# Designing a minibinder against an Mrr domain protein

The target was a restriction endonuclease type IV Mrr domain-containing protein.

Target sequence: MRNSSESKEHAELINMMVRHFIGQGARNVRADISGVTTPDVIHGTKQDHVPDLTVDKNGTRIILEAETSSTISDSHTASQWSLFSDAAQKAGGEFHVVVPKGYRGEAQQRATALAIKVHTIWTLS

Starting binder sequence: NLLEKLKFNLNIIIYIYDQLKELEKKVGNKDDLSKEDKASITDWMNLFIDTFGSGASGLFEAALKSAKGRRELKAYVKRLIKKYRALIAAN

Predicted starting complex, target first:
């Protein structure tokens, strides 16, 4: 549920992380960006989700989701984060989140409330 | 530090070079590109600009227009890769 301003914010977060991981030498970058290979579906018991970004970095699978200032508390986000955190753990990989500046605390509180592990919470600088 | 920045920049241009090679395999000498392939070049241009500034934007614009432009961009990026590898080796 994103208006055009939120869609731009969401896309900016993904683009920032794509550049970051490419610059760090990551491979197999897939992202929800026009002209980039879409990440694979991750199958859940209740619902399937497609992550915003996946990469392989130093042999580690990273699944990453971007949240806007208004979506961190959504029930859809809870479903996504729970699935992606579980999938990352089972694969020996990492689940990461990126949020706008100032929202790291809210994202950490959400991860704690959901009782899930988020390896790294990134913010827009 | 300077070495980390050089390696970061090198990884960006290696990625762009590899993407240009894959696009060349896909489209050959065809001048006109699909909307999706144009979007890819635009993404690579923005990635380049975010890393190096806008000085080479004209090369990306030429790549949108023709196979010759794409070959010229690829050659430029290859030269830049060689430059960054030499700078890294010197440090």
């Amino acid at each position: 549920m994103r208006n055009s301003s939120e869609s731009k914010e969401h896309a900016e977060l993904i683009n920032m992380m794509v550049r970051h991981f490419i610059g760090q030498g990551a491979r197999n970058v897939r992202a929800d960006i026009s002209g980039v290979t879409t990440p694979d579906v991750i199958h859940g018991t209740k619902q399937d989700h497609v992550p915003d970004l996946t990469v392989d970095k130093n042999g580690t699978r990273i699944i990453l989701e971007a949240e806007t200032s208004s979506t961190i508390s959504d029930s859809h986000t809870a479903s996504q984060w729970s699935l992606f955190s579980d999938a990352a753990q089972k694969a020996g990989g990492e689940f990461h989140v990126v949020v706008p500046k100032g929202y790291r605390g809210e994202a950490q509180q959400r991860a704690t409330a959901l009782a899930i592990k988020v390896h790294t919470i990134w913010t827009l600088s | 530090n300077l070495l980390e920045k050089l390696k970061f920049n090198l990884n960006i241009i290696i990625y762009i070079y590899d993407q240009l090679k894959e696009l060349e395999k896909k489209v050959g000498n065809k001048d006109d590109l699909s909307k999706e392939d144009k979007a890819s070049i635009t993404d690579w241009m923005n990635l380049f600009i975010d890393t190096f500034g806008s000085g080479a934007s004209g090369l990306f614009e030429a790549a949108l227009k023709s196979a010759k432009g794409r070959r010229e961009l690829k050659a430029y990026v290859k030269r830049l890769i060689k430059k960054y590898r030499a700078l890294i080796a010197a440090n």

All structures and outcomes below were predicted by a structural model and, however plausible, have not been checked by experiment.

1. The first mutant carried two changes, F8Y in the binder's first helix and L47A in its second. F8 had rested against the target's R19, H20 and G23, and L47 against R19. The calculation strongly disfavored the pair, leaving the starting design as the running best. The mutant could not be placed reliably on the target, and this result alone could not show which change was responsible.

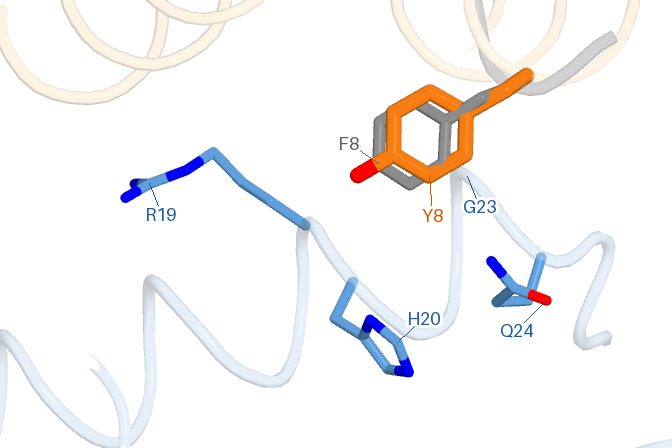
F8Y beside target residues R19, H20, G23 and Q24, with the old side chain gray, the new one orange and the target's residues blue. The close-ups each come from a single predicted structure, whose polar contacts are dashed; the text goes by what most predictions agree on, which may be fewer bonds.

2. The second mutant had F8Y alone, adding a hydroxyl to the ring that lay against the target's R19, H20 and G23. It too was strongly disfavored and was dropped. Again no dependable bound structure emerged, so F8Y was enough to do the damage without L47A. The site may have had no room or suitable partner for a hydroxyl with the ring in its original position.

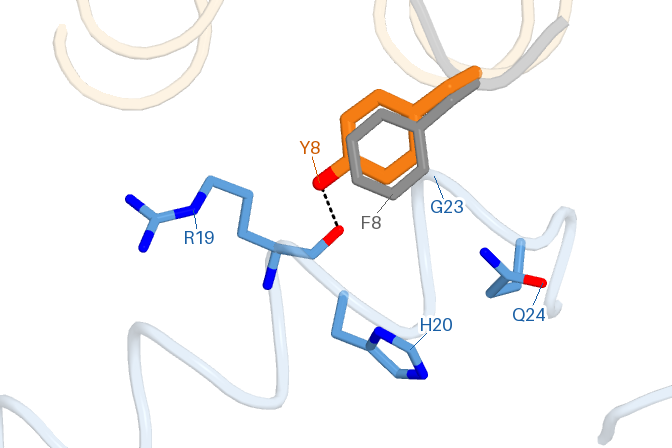
F8Y with the target's R19, H20, G23 and Q24.

3. E36Q replaced a second-helix glutamate that had no lasting contact with the target. The calculation favored this mutant, which became the running best. Q36 grazed the target's loop at S34, G35 and V36, and the binder's S40 now sat against G35. Exchanging a charged carboxylate for a neutral amide may have let this part of the helix approach the loop more easily.

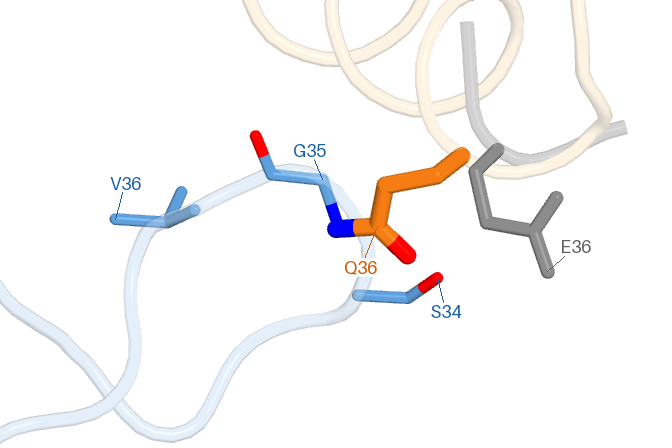
E36Q near the target's S34, G35 and V36.

4. K5F put an aromatic ring in place of a first-helix lysine that did not consistently touch the target. The change was disfavored, and K5 stayed. Phenylalanine made no stable contact either, so the contacts did not explain the result.

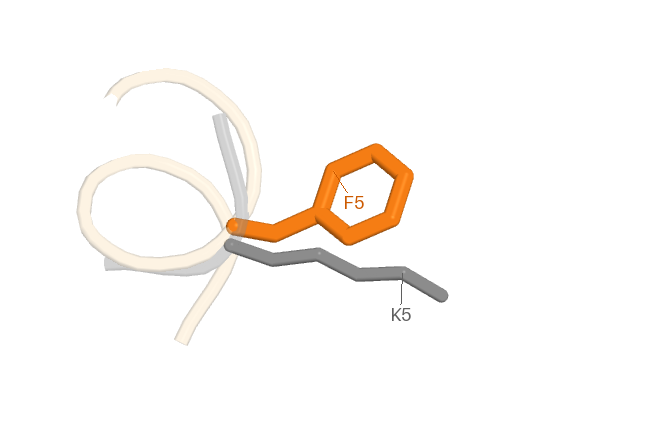
K5F, with no target residue near enough to be drawn.

5. F8E and D50E were made together. The binder's F8 had covered the target's R19, H20 and G23, while the backbone of D50, in the second helix, had formed a hydrogen bond to R19. Heavily disfavored by the calculation, the mutant was set aside. It gave no trustworthy complex. A charge in place of the nonpolar ring was a plausible cause, although the two changes were not separated.

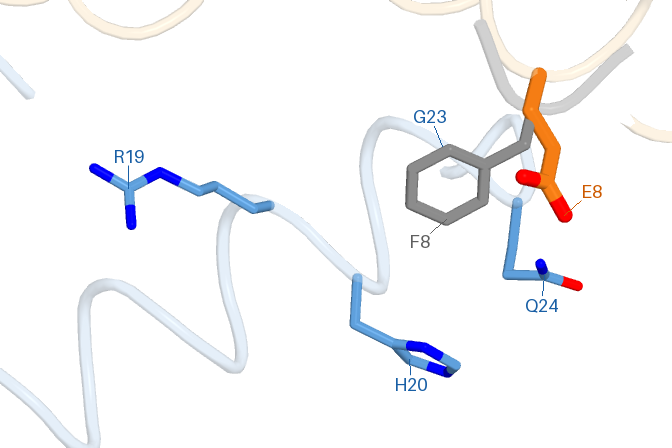
F8E beside the target's R19, H20, G23 and Q24.

6. I13L changed a first-helix residue that had no regular contact with the target. This mutant was favored and became the running best, carrying I13L along with E36Q. L13 also stayed out of the interface, but the binder's N11 gained contact with the target's G25. Leucine generally suits a helix better than the beta-branched isoleucine, so the benefit may have come indirectly, from a small adjustment of the helix.

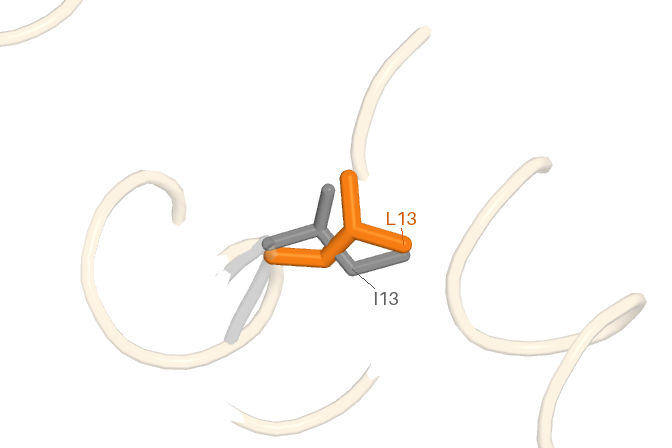
I13L, with no target residue within drawing distance.

7. S40A removed the hydroxyl from a second-helix serine that lay against the target's G35 and hydrogen-bonded to its backbone. The calculation disfavored the change, and the running best was retained. A40 still touched G35, but the hydrogen bond was gone with nothing in its place, which probably accounted for the decline.

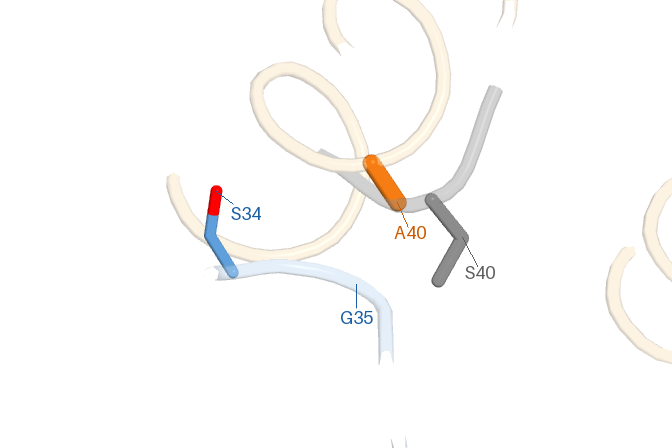
S40A next to the target's S34 and G35.

8. The next mutant combined S40A with D43V, one helical turn away. S40 had touched and hydrogen-bonded to the target's G35, whereas D43 had only skimmed the target's I33, S34, G35 and V36. The pair was favored, and both changes entered the running best. A40 kept contact with G35, and V43 settled against G35 and V36. Since S40A alone had been disfavored, the gain pointed to D43V, whose nonpolar side chain probably fitted the loop better than a carboxylate that prefers water. D43V was not tried with S40 intact.

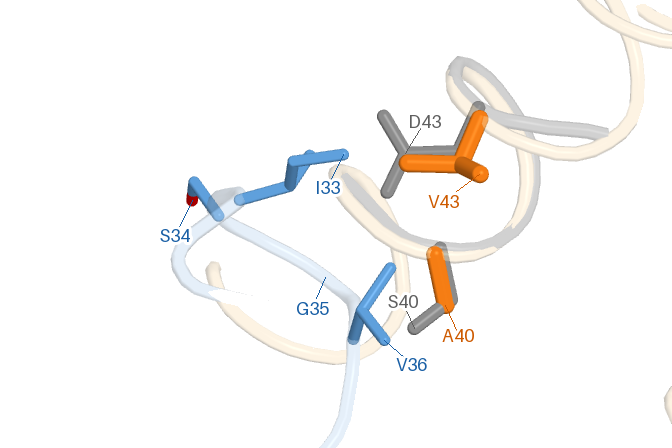
D43V and S40A alongside the target's I33, S34, G35 and V36.

9. N11Y replaced a first-helix asparagine that touched the target's G23 and G25 and hydrogen-bonded to the backbone of G23. The calculation disfavored it by a wide margin, so N11 was kept. No reliable binding arrangement was found. Glycines allow a close approach to the backbone, and tyrosine was probably unable to fit there and reproduce the short amide's hydrogen bond.

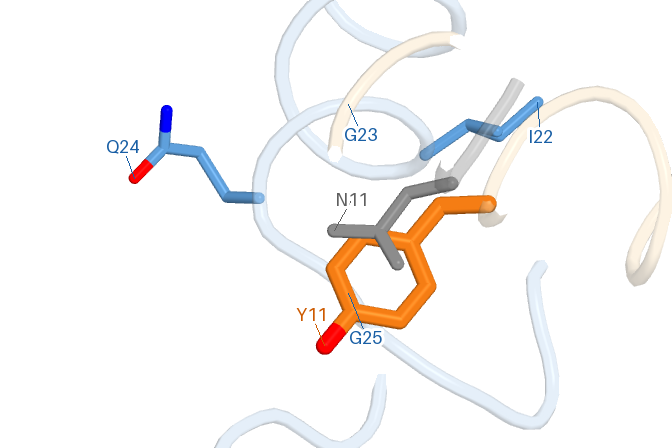
N11Y with the target's I22, G23, Q24 and G25.

10. K7Y changed a first-helix lysine that only brushed the target's G23. The mutant was neither favored nor disfavored, and the change was not adopted. Y7 brushed G23 just as lightly, suggesting that this position lay too near the rim of the interface for a ring to add much.

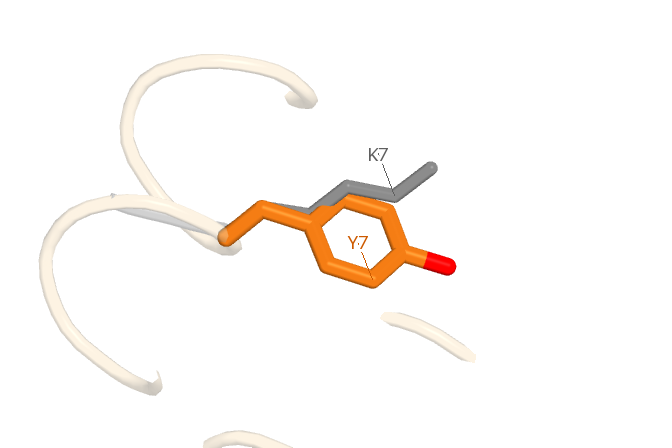
K7Y, with no target residue close enough to appear.

11. F8R was paired with A39F in the second helix. F8 had lain against the target's R19, H20 and G23, and A39 against its S34. This combination was disfavored and was not carried forward. R8 retained only G23, while F39 still met S34. The binder's D50 gained a salt bridge to the target's R19, but the hydrogen bonds to R19 from the D50 backbone and the binder's T51 were lost. Removing the ring at position 8 may have let R19 shift, though neither change was tested alone.

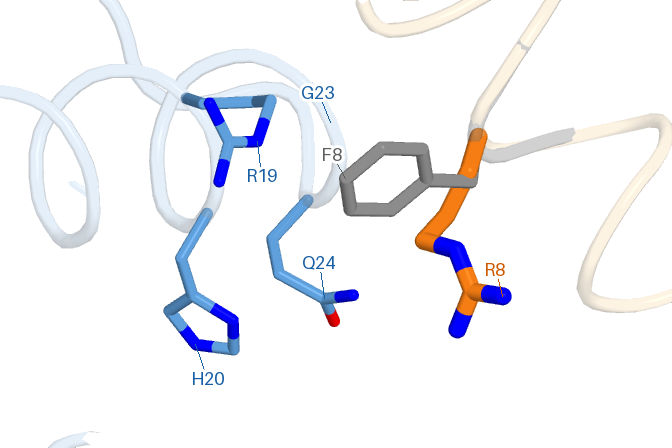
F8R near the target's R19, H20, G23 and Q24.

12. N11V placed a small nonpolar residue where asparagine had contacted the target's G23 and G25 and bonded to the G23 backbone. The calculation strongly disfavored it, and the running best stood. The model found no convincing placement for this mutant. With both a large and a small replacement faring poorly, the likely common cause was loss of the amide's hydrogen bond.

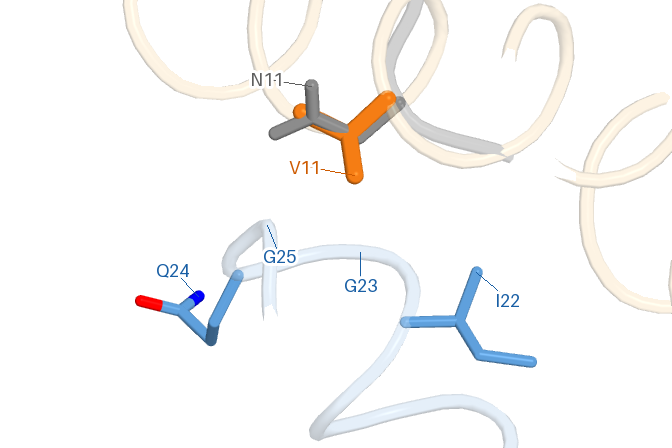
N11V, laid onto the earlier design's pose, with the target's I22, G23, Q24 and G25.

13. A39Y enlarged the binder's alanine that sat against the target's S34. The calculation was essentially indifferent, so A39 remained. Tyrosine touched S34 and found no new partner, perhaps because most of its ring pointed into solvent.

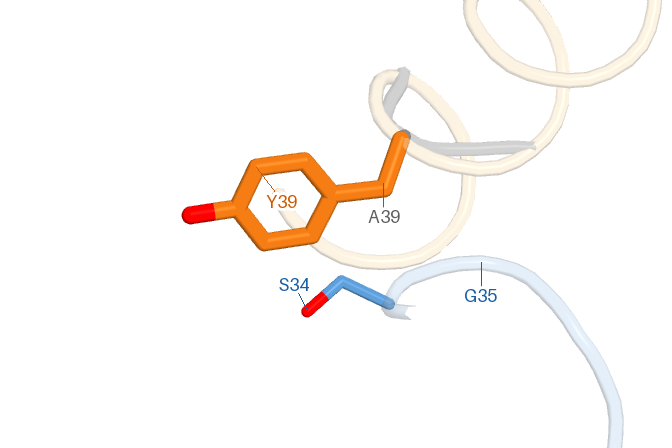
A39Y beside the target's S34 and G35.

14. F8Y was combined with A39V, changing the ring that met the target's R19, H20 and G23 and the alanine that met its S34. The mutant was sharply disfavored and was discarded. Y8 touched G23 and hydrogen-bonded to the R19 backbone, but no longer lay against R19 and H20, while V39 stayed on S34. Elsewhere in the binder, V43 lost the target's V36, and D50 and T51 lost their hydrogen bonds to R19, although D50 gained a salt bridge to it. Given the second mutant, F8Y was the likelier cause, and satisfying its hydroxyl may have displaced the ring.

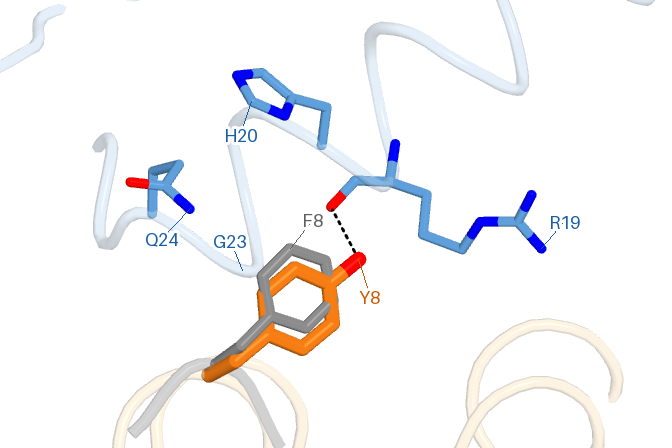
F8Y among the target's R19, H20, G23 and Q24.

15. F8L substituted a smaller nonpolar side chain for the ring that spanned the target's R19, H20 and G23. The calculation disfavored leucine, and F8 was retained. L8 reached only G23. Nonpolar character alone was apparently insufficient, and the breadth of the ring probably mattered for covering R19 and H20.

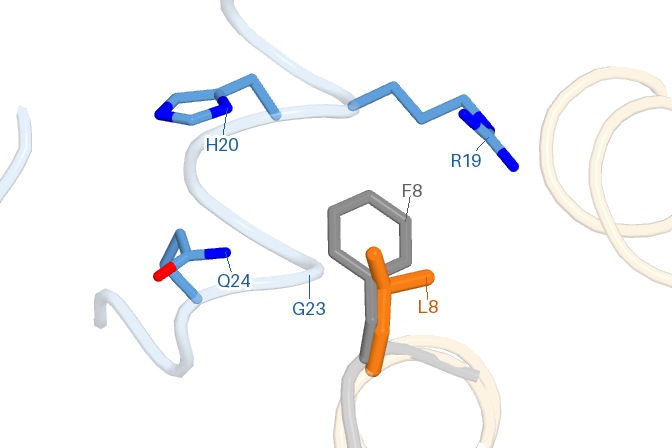
F8L next to the target's R19, H20, G23 and Q24.

16. T51A replaced the second-helix threonine that hydrogen-bonded to the target's R19. The calculation showed no clear preference, and the running best kept T51. A51 had no persistent target contact, and the bond from the binder's D50 backbone to R19 also disappeared. These bonds therefore seemed to contribute little, which suggested that their loss was not the main problem in mutants 11 and 14.

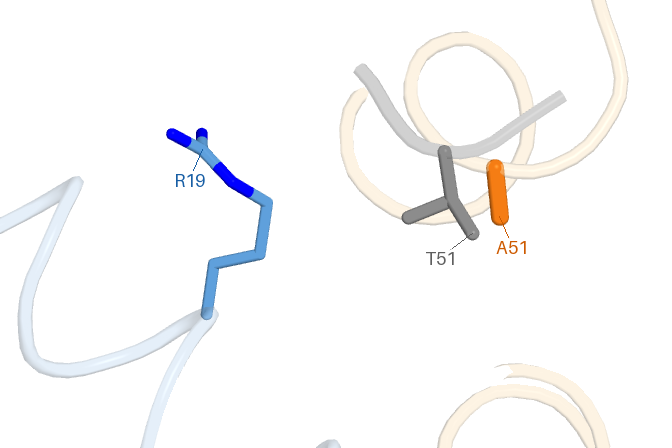
T51A with the target's R19.

The best design overall was mutant 8, carrying I13L, E36Q, S40A and D43V. The calculation strongly favored it over the starting design and predicted its interface with confidence.

Final binder sequence: NLLEKLKFNLNILIYIYDQLKELEKKVGNKDDLSKQDKAAITVWMNLFIDTFGSGASGLFEAALKSAKGRRELKAYVKRLIKKYRALIAAN

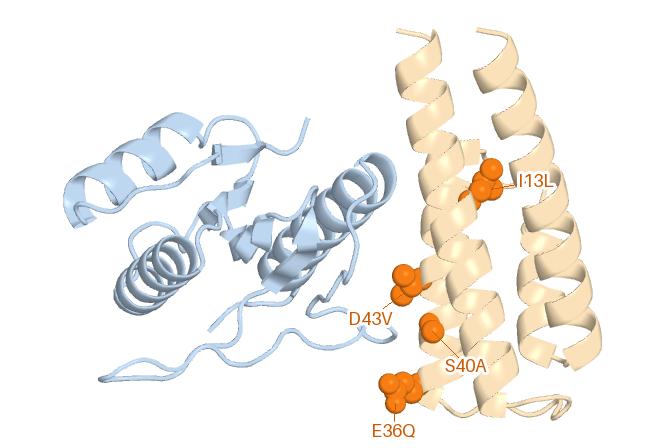
The whole final complex, with the target pale blue, the binder pale orange and the side chains that differ from the start as orange spheres.

The predictions favored a binder that covered two parts of the target, the helical stretch from R19 to G23 and the loop from S34 to V36. At the helix, they preferred phenylalanine at binder position 8, spanning R19, H20 and G23, and asparagine at position 11, bonding to the G23 backbone. The binder's I12, Y15 and L47 added contacts around the target's I22, although none was changed on its own. The binder's D50 and T51 hydrogen-bonded to R19, but those bonds appeared dispensable.

Opposite the loop, the predictions favored uncharged binder side chains, namely glutamine at position 36 and a compact, nonpolar valine at 43. Alanine at 40 was favored only in company with that valine, while position 39 accepted alanine or tyrosine about equally. Away from the interface, leucine was preferred to isoleucine at 13. On these predictions, the changes to avoid were replacing F8, even with tyrosine, replacing N11, removing the S40 hydroxyl on its own, and putting phenylalanine at position 5.